# Mutating an antibody Fv against a helix-turn-helix protein

The target is a helix-turn-helix domain-containing protein from Bacillales, possibly just one domain of it. Its site spans helices and neighboring loops, with exposed leucines set among many charged side chains.

Target sequence: MSVKQSKKRYAVRVDHDLLEKCARNRELSKKAYRVLLYLLTIADSKEVTEISQKIIADEIDMDKTSVSLALKELKLEGIIEHFPYSQHIMFVNIDEEEEEYL

Starting Fv: VH: DVQLKQSGSSLVQPSQSLSVTCTVSGFLLRYEVIHWVRQSPGKGLEWLGVIQNPLYTKYNAAFISRLSITKDNSKSQVFFKMNSLQARDTAIYYCARFGISSDDYYNRHYWGQGTSVTVSS VL: DIQVTQTPSSLSASLGGKVTITCKTSQDIDGLLAWYQHKPGKGPRLLIHYSSRLEPGIPSRFSGSGSGRDYSFSISNLEPEDIATYYCLQLNDYLTFGGGTKLEIK

Backbone model:
């Protein structure tokens, strides 16, 4: 069985505006930040595919109910869009119309 | 601290448009999600829509044909516009910030003071 | 869209008494339901989040419970300041308010 090759970097590239948006959000919970950080480690560009609550729960040792709540928190805070039927998460850019030189 | 301050009350003629401005202080509007809610005698509290940026903007399906929410980050202002008002649209209109927590311990809900709108006959 | 049915639409109760309000949702909302108090001339006040968790500063005579699609809210030992309209709010998929319950003290 082939396993998709993980990103093998000392660092990951993260959109500056996404990081600043998250850092300035005073309302995010600790569990939401843990889930967010994990998603950023596996993101390809602005999205994560083939992802489920169970996968996240297993990978960061968090109960599945807490993962579900954290994902809904991130969505309500305008940080992600979550498409559970297609196992897909997209990060929400800040002011999409102004990103042309980032 | 966080404040949501709304433009003042108005009297609107039937079929005219409503415009309400919500000015945000205590955080940077660019990074915040702002909702609009109204309270009317006939329907109580109703969620109208939400804006953060063009990719995170949604309207209640019952209002989508006549509702527009936009913002100006440099002025820290959110603009609510609703067209074709009728008597049933008489309500107090609020801008608000909502949250949920996977932890137990932070304040997530902030409301503007409300804007009273009366649709005259 | 998630529909929310709140009952009853109005209540009349005695000081020191207890009232219960219910909200039913059209789909499972994983406990993501809040309860609000609204008084004339004031903005809505959050009482309970996540179906059962009291907000700081809210008296313990307010309580909430429920799961899945069925939620309830109770006020015990009613005081005159409790005269208000009460609403539930689901936050599982955007936002939907219940129709409200007007509480009067007789």
């Amino acid at each position: 069985m082939s396993v998709k090759q993980s990103k093998k970097r000392y660092a990951v590239r993260v959109d500056h505006d996404l990081l600043e948006k998250c850092a300035r959000n005073r309302e995010l919970s600790k569990k939401a930040y843990r889930v967010l950080l994990y998603l950023l480690t596996i993101a390809d560009s602005k999205e994560v595919t083939e992802i489920s609550q169970k996968i996240i729960a297993d990978e960061i040792d968090m109960d599945k109910t807490s993962v579900s709540l954290a994902l809904k928190e991130l969505k309500l805070e305008g940080i992600i869009e979550h498409f559970p039927y297609s196992q897909h998460i997209m990060f929400v850019n800040i002011d999409e119309e102004e990103e042309e030189y980032l | 601290d966080v404040q949501l301050k709304q433009s003042g009350s108005s009297l609107v003629q039937p079929s005219q448009s409503l415009s309400v401005t919500c000015t945000v202080s205590g955080f940077l509007l660019r990074y915040e999600v702002i909702h609009w809610v109204r309270q009317s005698p006939g329907k109580g509290l109703e969620w109208l829509g939400v804006i953060q940026n063009p990719l995170y903007t949604k309207y209640n399906a019952a209002f989508i044909s006549r509702l527009s929410i936009t913002k100006d980050n440099s002025k820290s202002q959110v603009f609510f516009k609703m067209n074709s008002l009728q008597a049933r649209d008489t309500a107090i209109y609020y801008c608000a910030r909502f949250g949920i927590s996977s932890d137990d311990y932070y304040n997530r809900h902030y409301w503007g003071q409300g804007t009273s709108v009366t649709v005259s006959s | 869209d998630i529909q929310v049915t709140q009952t009853p639409s109005s209540l009349s109760a005695s000081l020191g008494g207890k009232v219960t309000i219910t909200c039913k949702t059209s789909q499972d909302i994983d406990g993501l339901l809040a309860w609000y108090q609204h008084k004339p001339g004031k903005g809505p006040r959050l009482l309970i989040h996540y179906s059962s968790r009291l907000e700081p500063g809210i008296p313990s005579r307010f309580s909430g419970s429920g799961s899945g699609r069925d939620y309830s809210f109770s006020i015990s030992n009613l005081e005159p300041e409790d005269i208000a309209t009460y609403y539930c709010l689901q936050l599982n998929d955007y936002l939907t308010f219940g129709g409200g319950t007007k509480l009067e003290i007789k």

Everything said here about structure and binding comes from computed predictions, not measurements. Binder residues are marked HC (heavy chain) or LC (light chain) and numbered sequentially along each chain; unmarked residues belong to the target.

## HC D104R + LC D30E

HC D104 has no persistent contact, while LC D30 forms a salt bridge with K72. The predicted effect is positive, and this becomes the running best. LC E30 hydrogen-bonds to S68, perhaps through its longer reach, and HC R104 finds no stable partner. Either mutation could be responsible.

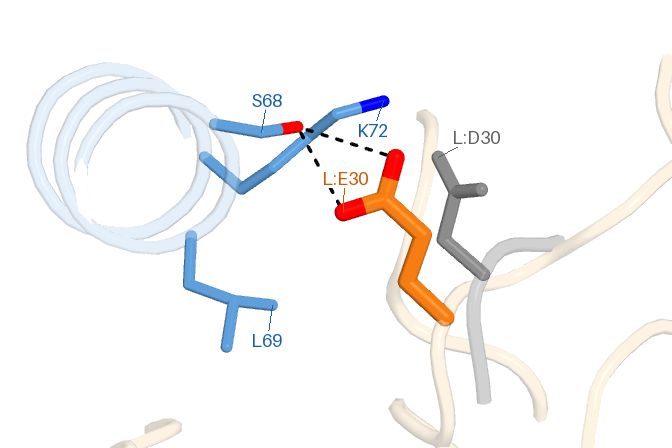
LC D30E near S68, L69 and K72, with the old side chain gray, the new one orange and target residues blue. Dashes in these pictures mark polar contacts in a single prediction; the text follows the consensus of the predictions, so the two can differ.

## HC F27D + HC S102Y + LC Y94Q + LC L95Y

HC F27 has no regular partner, HC S102 contacts L69 and E73, LC Y94 contacts K75 and E81, and LC L95 grazes L76. By the model, this design is far less likely to bind, and it is dropped. It cannot be placed reliably on the target, so contacts offer no explanation.

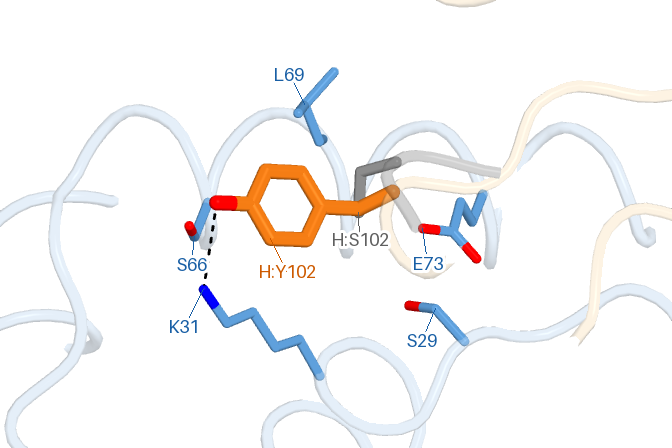
HC S102Y near S29, K31, L69 and E73.

## HC L28F + HC Q52Y + HC I100L + LC N92S

HC L28 rests against R24, HC Q52 brushes G78 and nearby residues, HC I100 lies across K72, E73 and L76, and LC N92 hydrogen-bonds to K72. This design is expected to be a stronger binder, and all four mutations stay. HC Y52 settles against G78, HC L100 concentrates on L76, LC S92 keeps the hydrogen bond, and HC F28 leaves R24. An aromatic ring covering glycine's exposed backbone may contribute, though nothing isolates it.

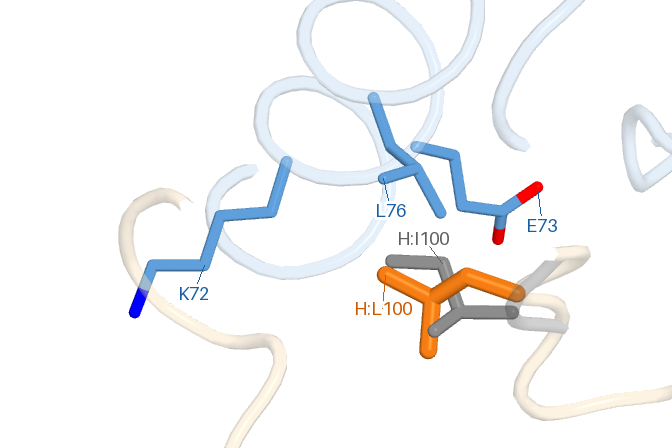
HC I100L beside K72, E73 and L76.

## HC V33Y

HC V33 sits against E77. Tyrosine here is predicted to be very harmful, so valine stays. No reliable complex emerges, plausibly because the ring is too large for this space.

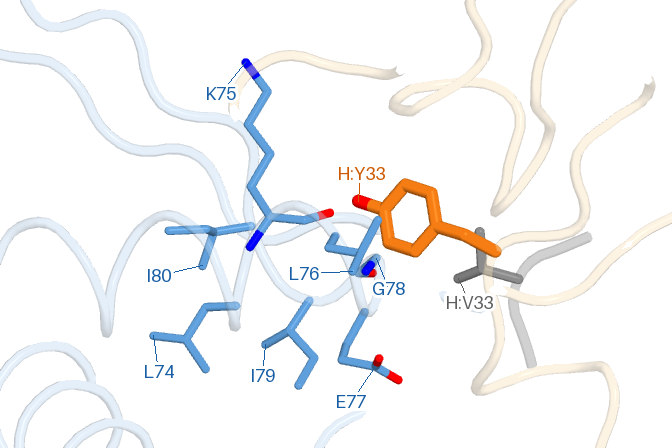
HC V33Y overlaid on the earlier pose, near L76, E77 and G78.

## HC F98I + HC L100Y

HC F98 skims L76 and E77, and HC L100 leans on L76. The pair is predicted to diminish binding sharply and is discarded. The model finds no convincing arrangement. Tyrosine may crowd L76, or losing phenylalanine may unsettle the loop.

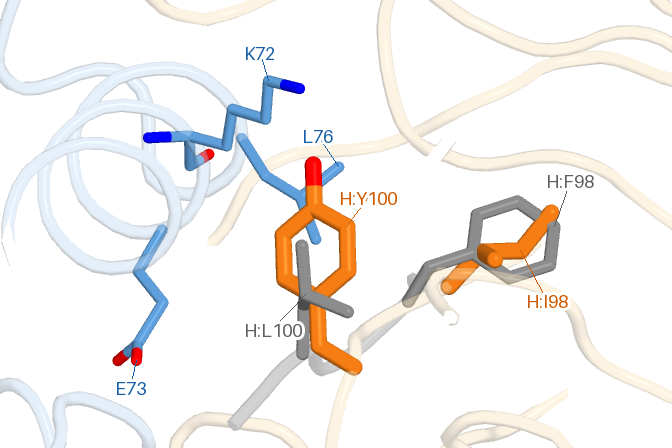
HC F98I + HC L100Y overlaid on the earlier pose, near K72, E73 and L76.

## HC G99S

HC G99, in CDR-H3, only brushes L76 and E77. Serine is predicted to boost binding and joins the running best. It lies against E27 and hydrogen-bonds to it, which probably explains the gain: a small hydroxyl suits an acidic neighbor and adds little bulk.

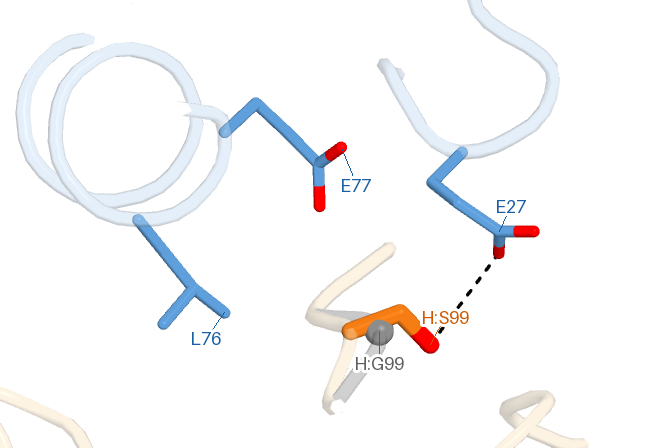
HC G99S with E27, L76 and E77.

## HC Y56R + HC S102I

HC Y56 hydrogen-bonds to E81 and rests on V92; HC S102 now only grazes S29, L69 and E73. The predicted effect is neutral, and the running best stands. HC R56 keeps V92 but trades E81 for a salt bridge with E96, while HC I102 meets K31 and L69. These changes may cancel, or each may matter little.

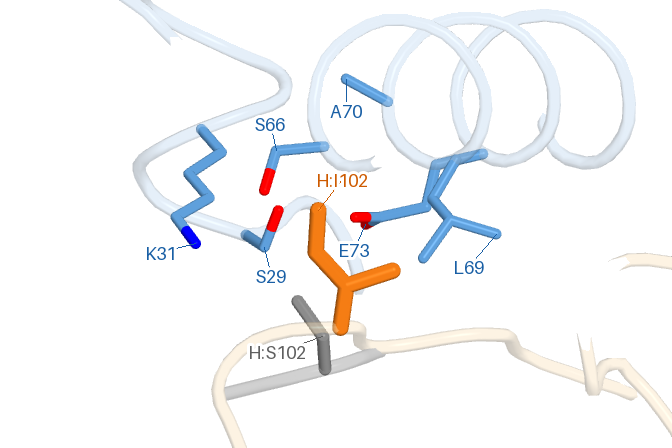
HC S102I near S29, K31, L69 and E73.

## HC Y31R + HC E32K + LC D93E

HC Y31 hydrogen-bonds to E20 and nestles among K21, R24 and I94. HC E32 has no lasting contact, and LC D93 pairs with K75. The result is expected to be a much weaker binder and is set aside. The new residues form salt bridges with E20, E77 and K75, respectively, but HC R31 sits near R24 and HC R30 near K21. Repulsion and lost aromatic packing may outweigh the added pairing.

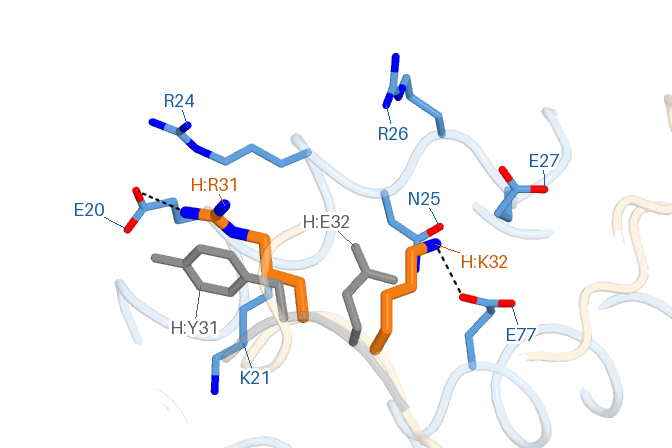
HC Y31R + HC E32K near E20, K21, R24 and E77.

## HC D103N

HC D103 touches S29 and hydrogen-bonds to the K30 backbone. The predicted effect is strongly negative, so aspartate stays. HC N103 loses that bond, and HC Y56 lets go of E81. Since the shape hardly changes, the charge probably matters, suiting a backbone amide beside the basic K30 and K31.

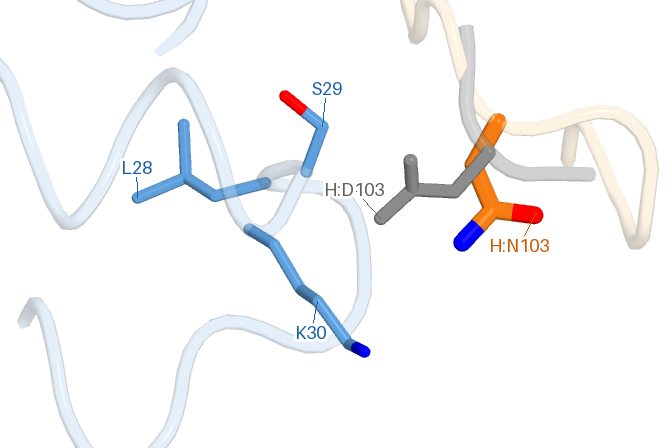
HC D103N beside L28, S29 and K30.

## HC S102F

HC S102 makes only glancing contact with S29, L69 and E73. Phenylalanine is predicted to be harmless but no improvement, and is not kept. Its ring spreads over K31, S66, L69, A70 and E73, while HC R30 loses its salt bridge with D95. There seems to be room here, but filling it need not pay.

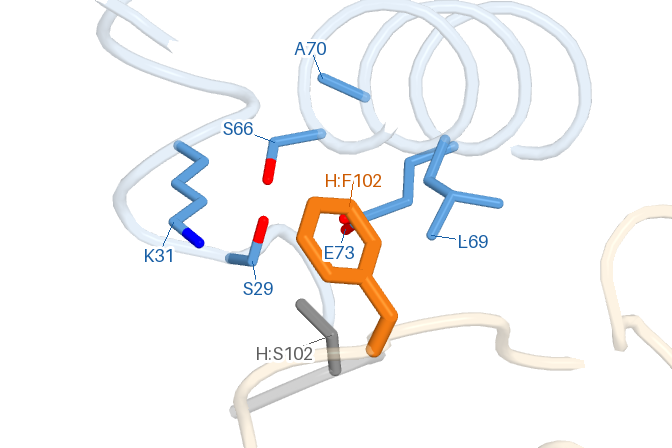
HC S102F among K31, S66, L69, A70 and E73.

## HC L55N + LC L32W + LC Y94R

HC L55 touches E96, LC L32 lies on L69 and K72, and LC Y94 rests on K75 and hydrogen-bonds to E81. The model makes this design much less likely to bind, and it is dropped. LC W32 keeps the same partners, HC N55 merely skims E97, and LC R94 disengages. Placing arginine beside the positive K75 is one plausible cause.

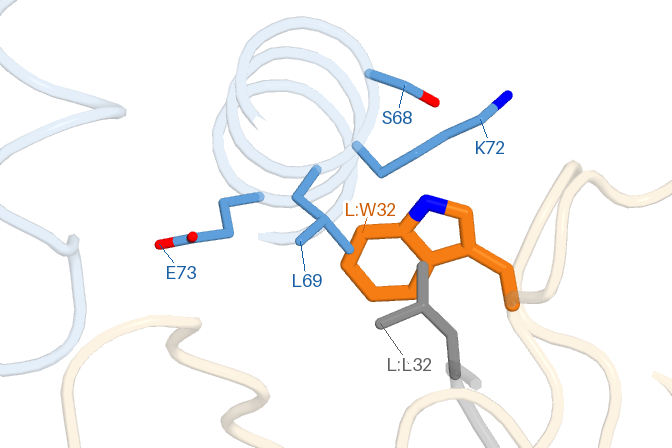
LC L32W near S68, L69, K72 and E73.

## HC D103Y

HC D103 holds the K30 backbone and touches S29. Tyrosine is predicted to diminish binding greatly and is rejected. No dependable pose remains. Like asparagine, it removes the carboxylate, and its bulk may add a clash.

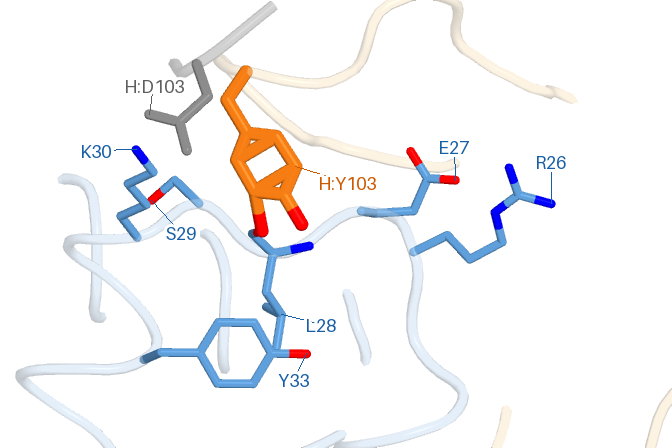
HC D103Y near L28, S29, K30 and target Y33.

## HC F28S + HC L55G + LC S92D

HC F28 grazes R24, HC L55 touches E96, and LC S92 hydrogen-bonds to K72. Predicted binding is essentially unchanged, so the running best stands. Neither new HC residue holds a contact. LC D92 gains a salt bridge with K72 as LC E30 loses its own, suggesting that the lysine simply swaps partners.

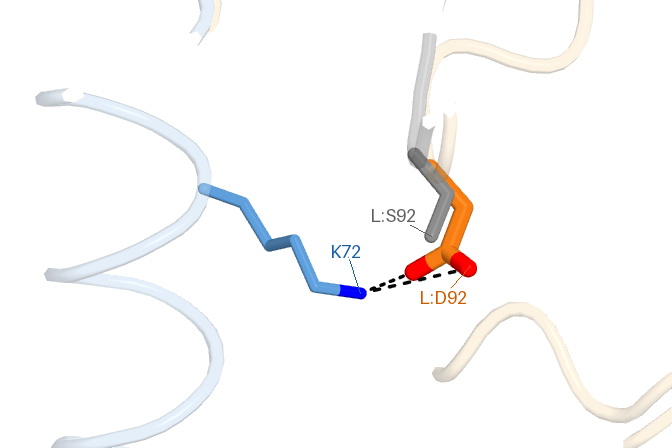
LC S92D beside K72.

## HC R30I + HC L55E + HC S101D + HC R104G

HC R30 pairs with D17 and D95, HC L55 touches E96, and HC S101 hydrogen-bonds to the E27 backbone. HC R104 by now engages E27 and the R26 backbone. This combination is predicted to be very harmful and is discarded. HC D101 only brushes S29 and E73, and the other three lose their contacts. Removing two arginines and adding two acids probably suits these acidic patches poorly.

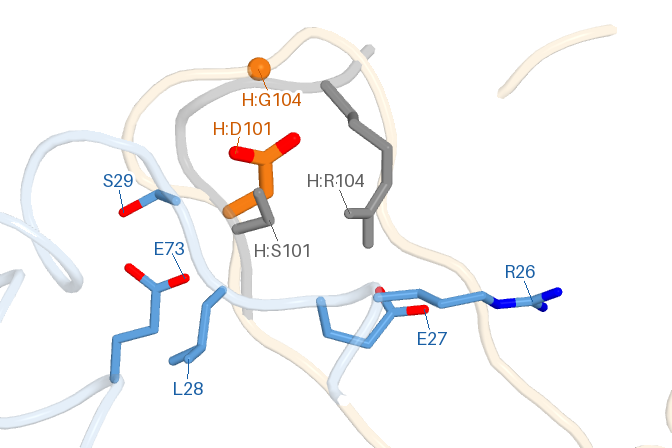
HC S101D + HC R104G near R26, E27, S29 and E73.

## HC V33P + HC S101N + HC S102I

HC V33 sits against E77, HC S101 bonds to the E27 backbone, and HC S102 skims S29, L69 and E73. Together the mutations are predicted to be helpful, and they are kept. HC P33 retains E77, HC N101 keeps the backbone bond and adds S29, and HC I102 meets K31 and L69. CDR-H1 gains contacts with N25, and HC R30 switches to E96. Proline may reshape that loop, but the three contributions cannot be separated.

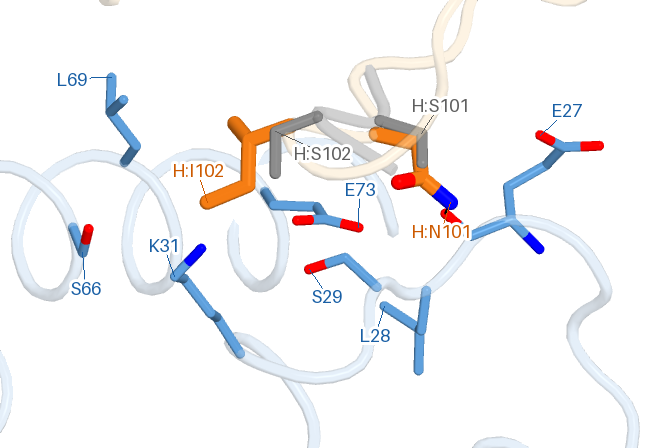
HC S101N + HC S102I near E27, S29, K31 and L69.

## What this target wants from a binder

That last design is the overall best, expected to be a much stronger binder than the start. It carries HC L28F + V33P + Q52Y + G99S + I100L + S101N + S102I + D104R and LC D30E + N92S.

Its sequence: VH: DVQLKQSGSSLVQPSQSLSVTCTVSGFFLRYEPIHWVRQSPGKGLEWLGVIYNPLYTKYNAAFISRLSITKDNSKSQVFFKMNSLQARDTAIYYCARFSLNIDRYYNRHYWGQGTSVTVSS VL: DIQVTQTPSSLSASLGGKVTITCKTSQDIEGLLAWYQHKPGKGPRLLIHYSSRLEPGIPSRFSGSGSGRDYSFSISNLEPEDIATYYCLQLSDYLTFGGGTKLEIK

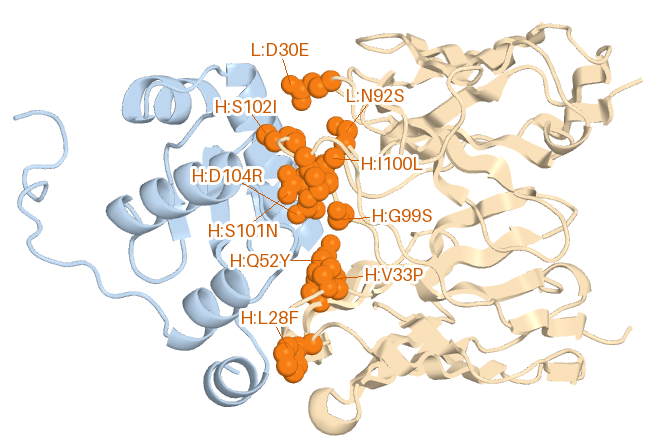
The whole final complex, target pale blue and binder pale orange, with side chains that differ from the start as orange spheres.

The predictions favor a polar grip on the target stretch from E27 to K31. Single mutations give the clearest support to aspartate at HC 103, against the K30 backbone, and serine at HC 99, against E27. In the best design, HC R104 and HC R108 also pair with E27, and HC R97 with E77.

Around this grip, the favored model places aliphatic residues on the target's leucines: HC L100 on L76, and HC I102 and LC L32 on L69. Tyrosines at HC 31, HC 52, HC 56 and LC 94 supply broad packing, while acids at LC 30 and LC 93 meet K72 and K75. These preferences are less certain, resting on modelled contacts and grouped mutations.

The predictions disfavor a bulky ring at HC 33 and loss of the HC 103 carboxylate. More tentatively, they argue against positive charge beside R24 or K75 and against stripping arginines from acidic partners. Extra contacts or salt bridges alone do not ensure better predicted binding.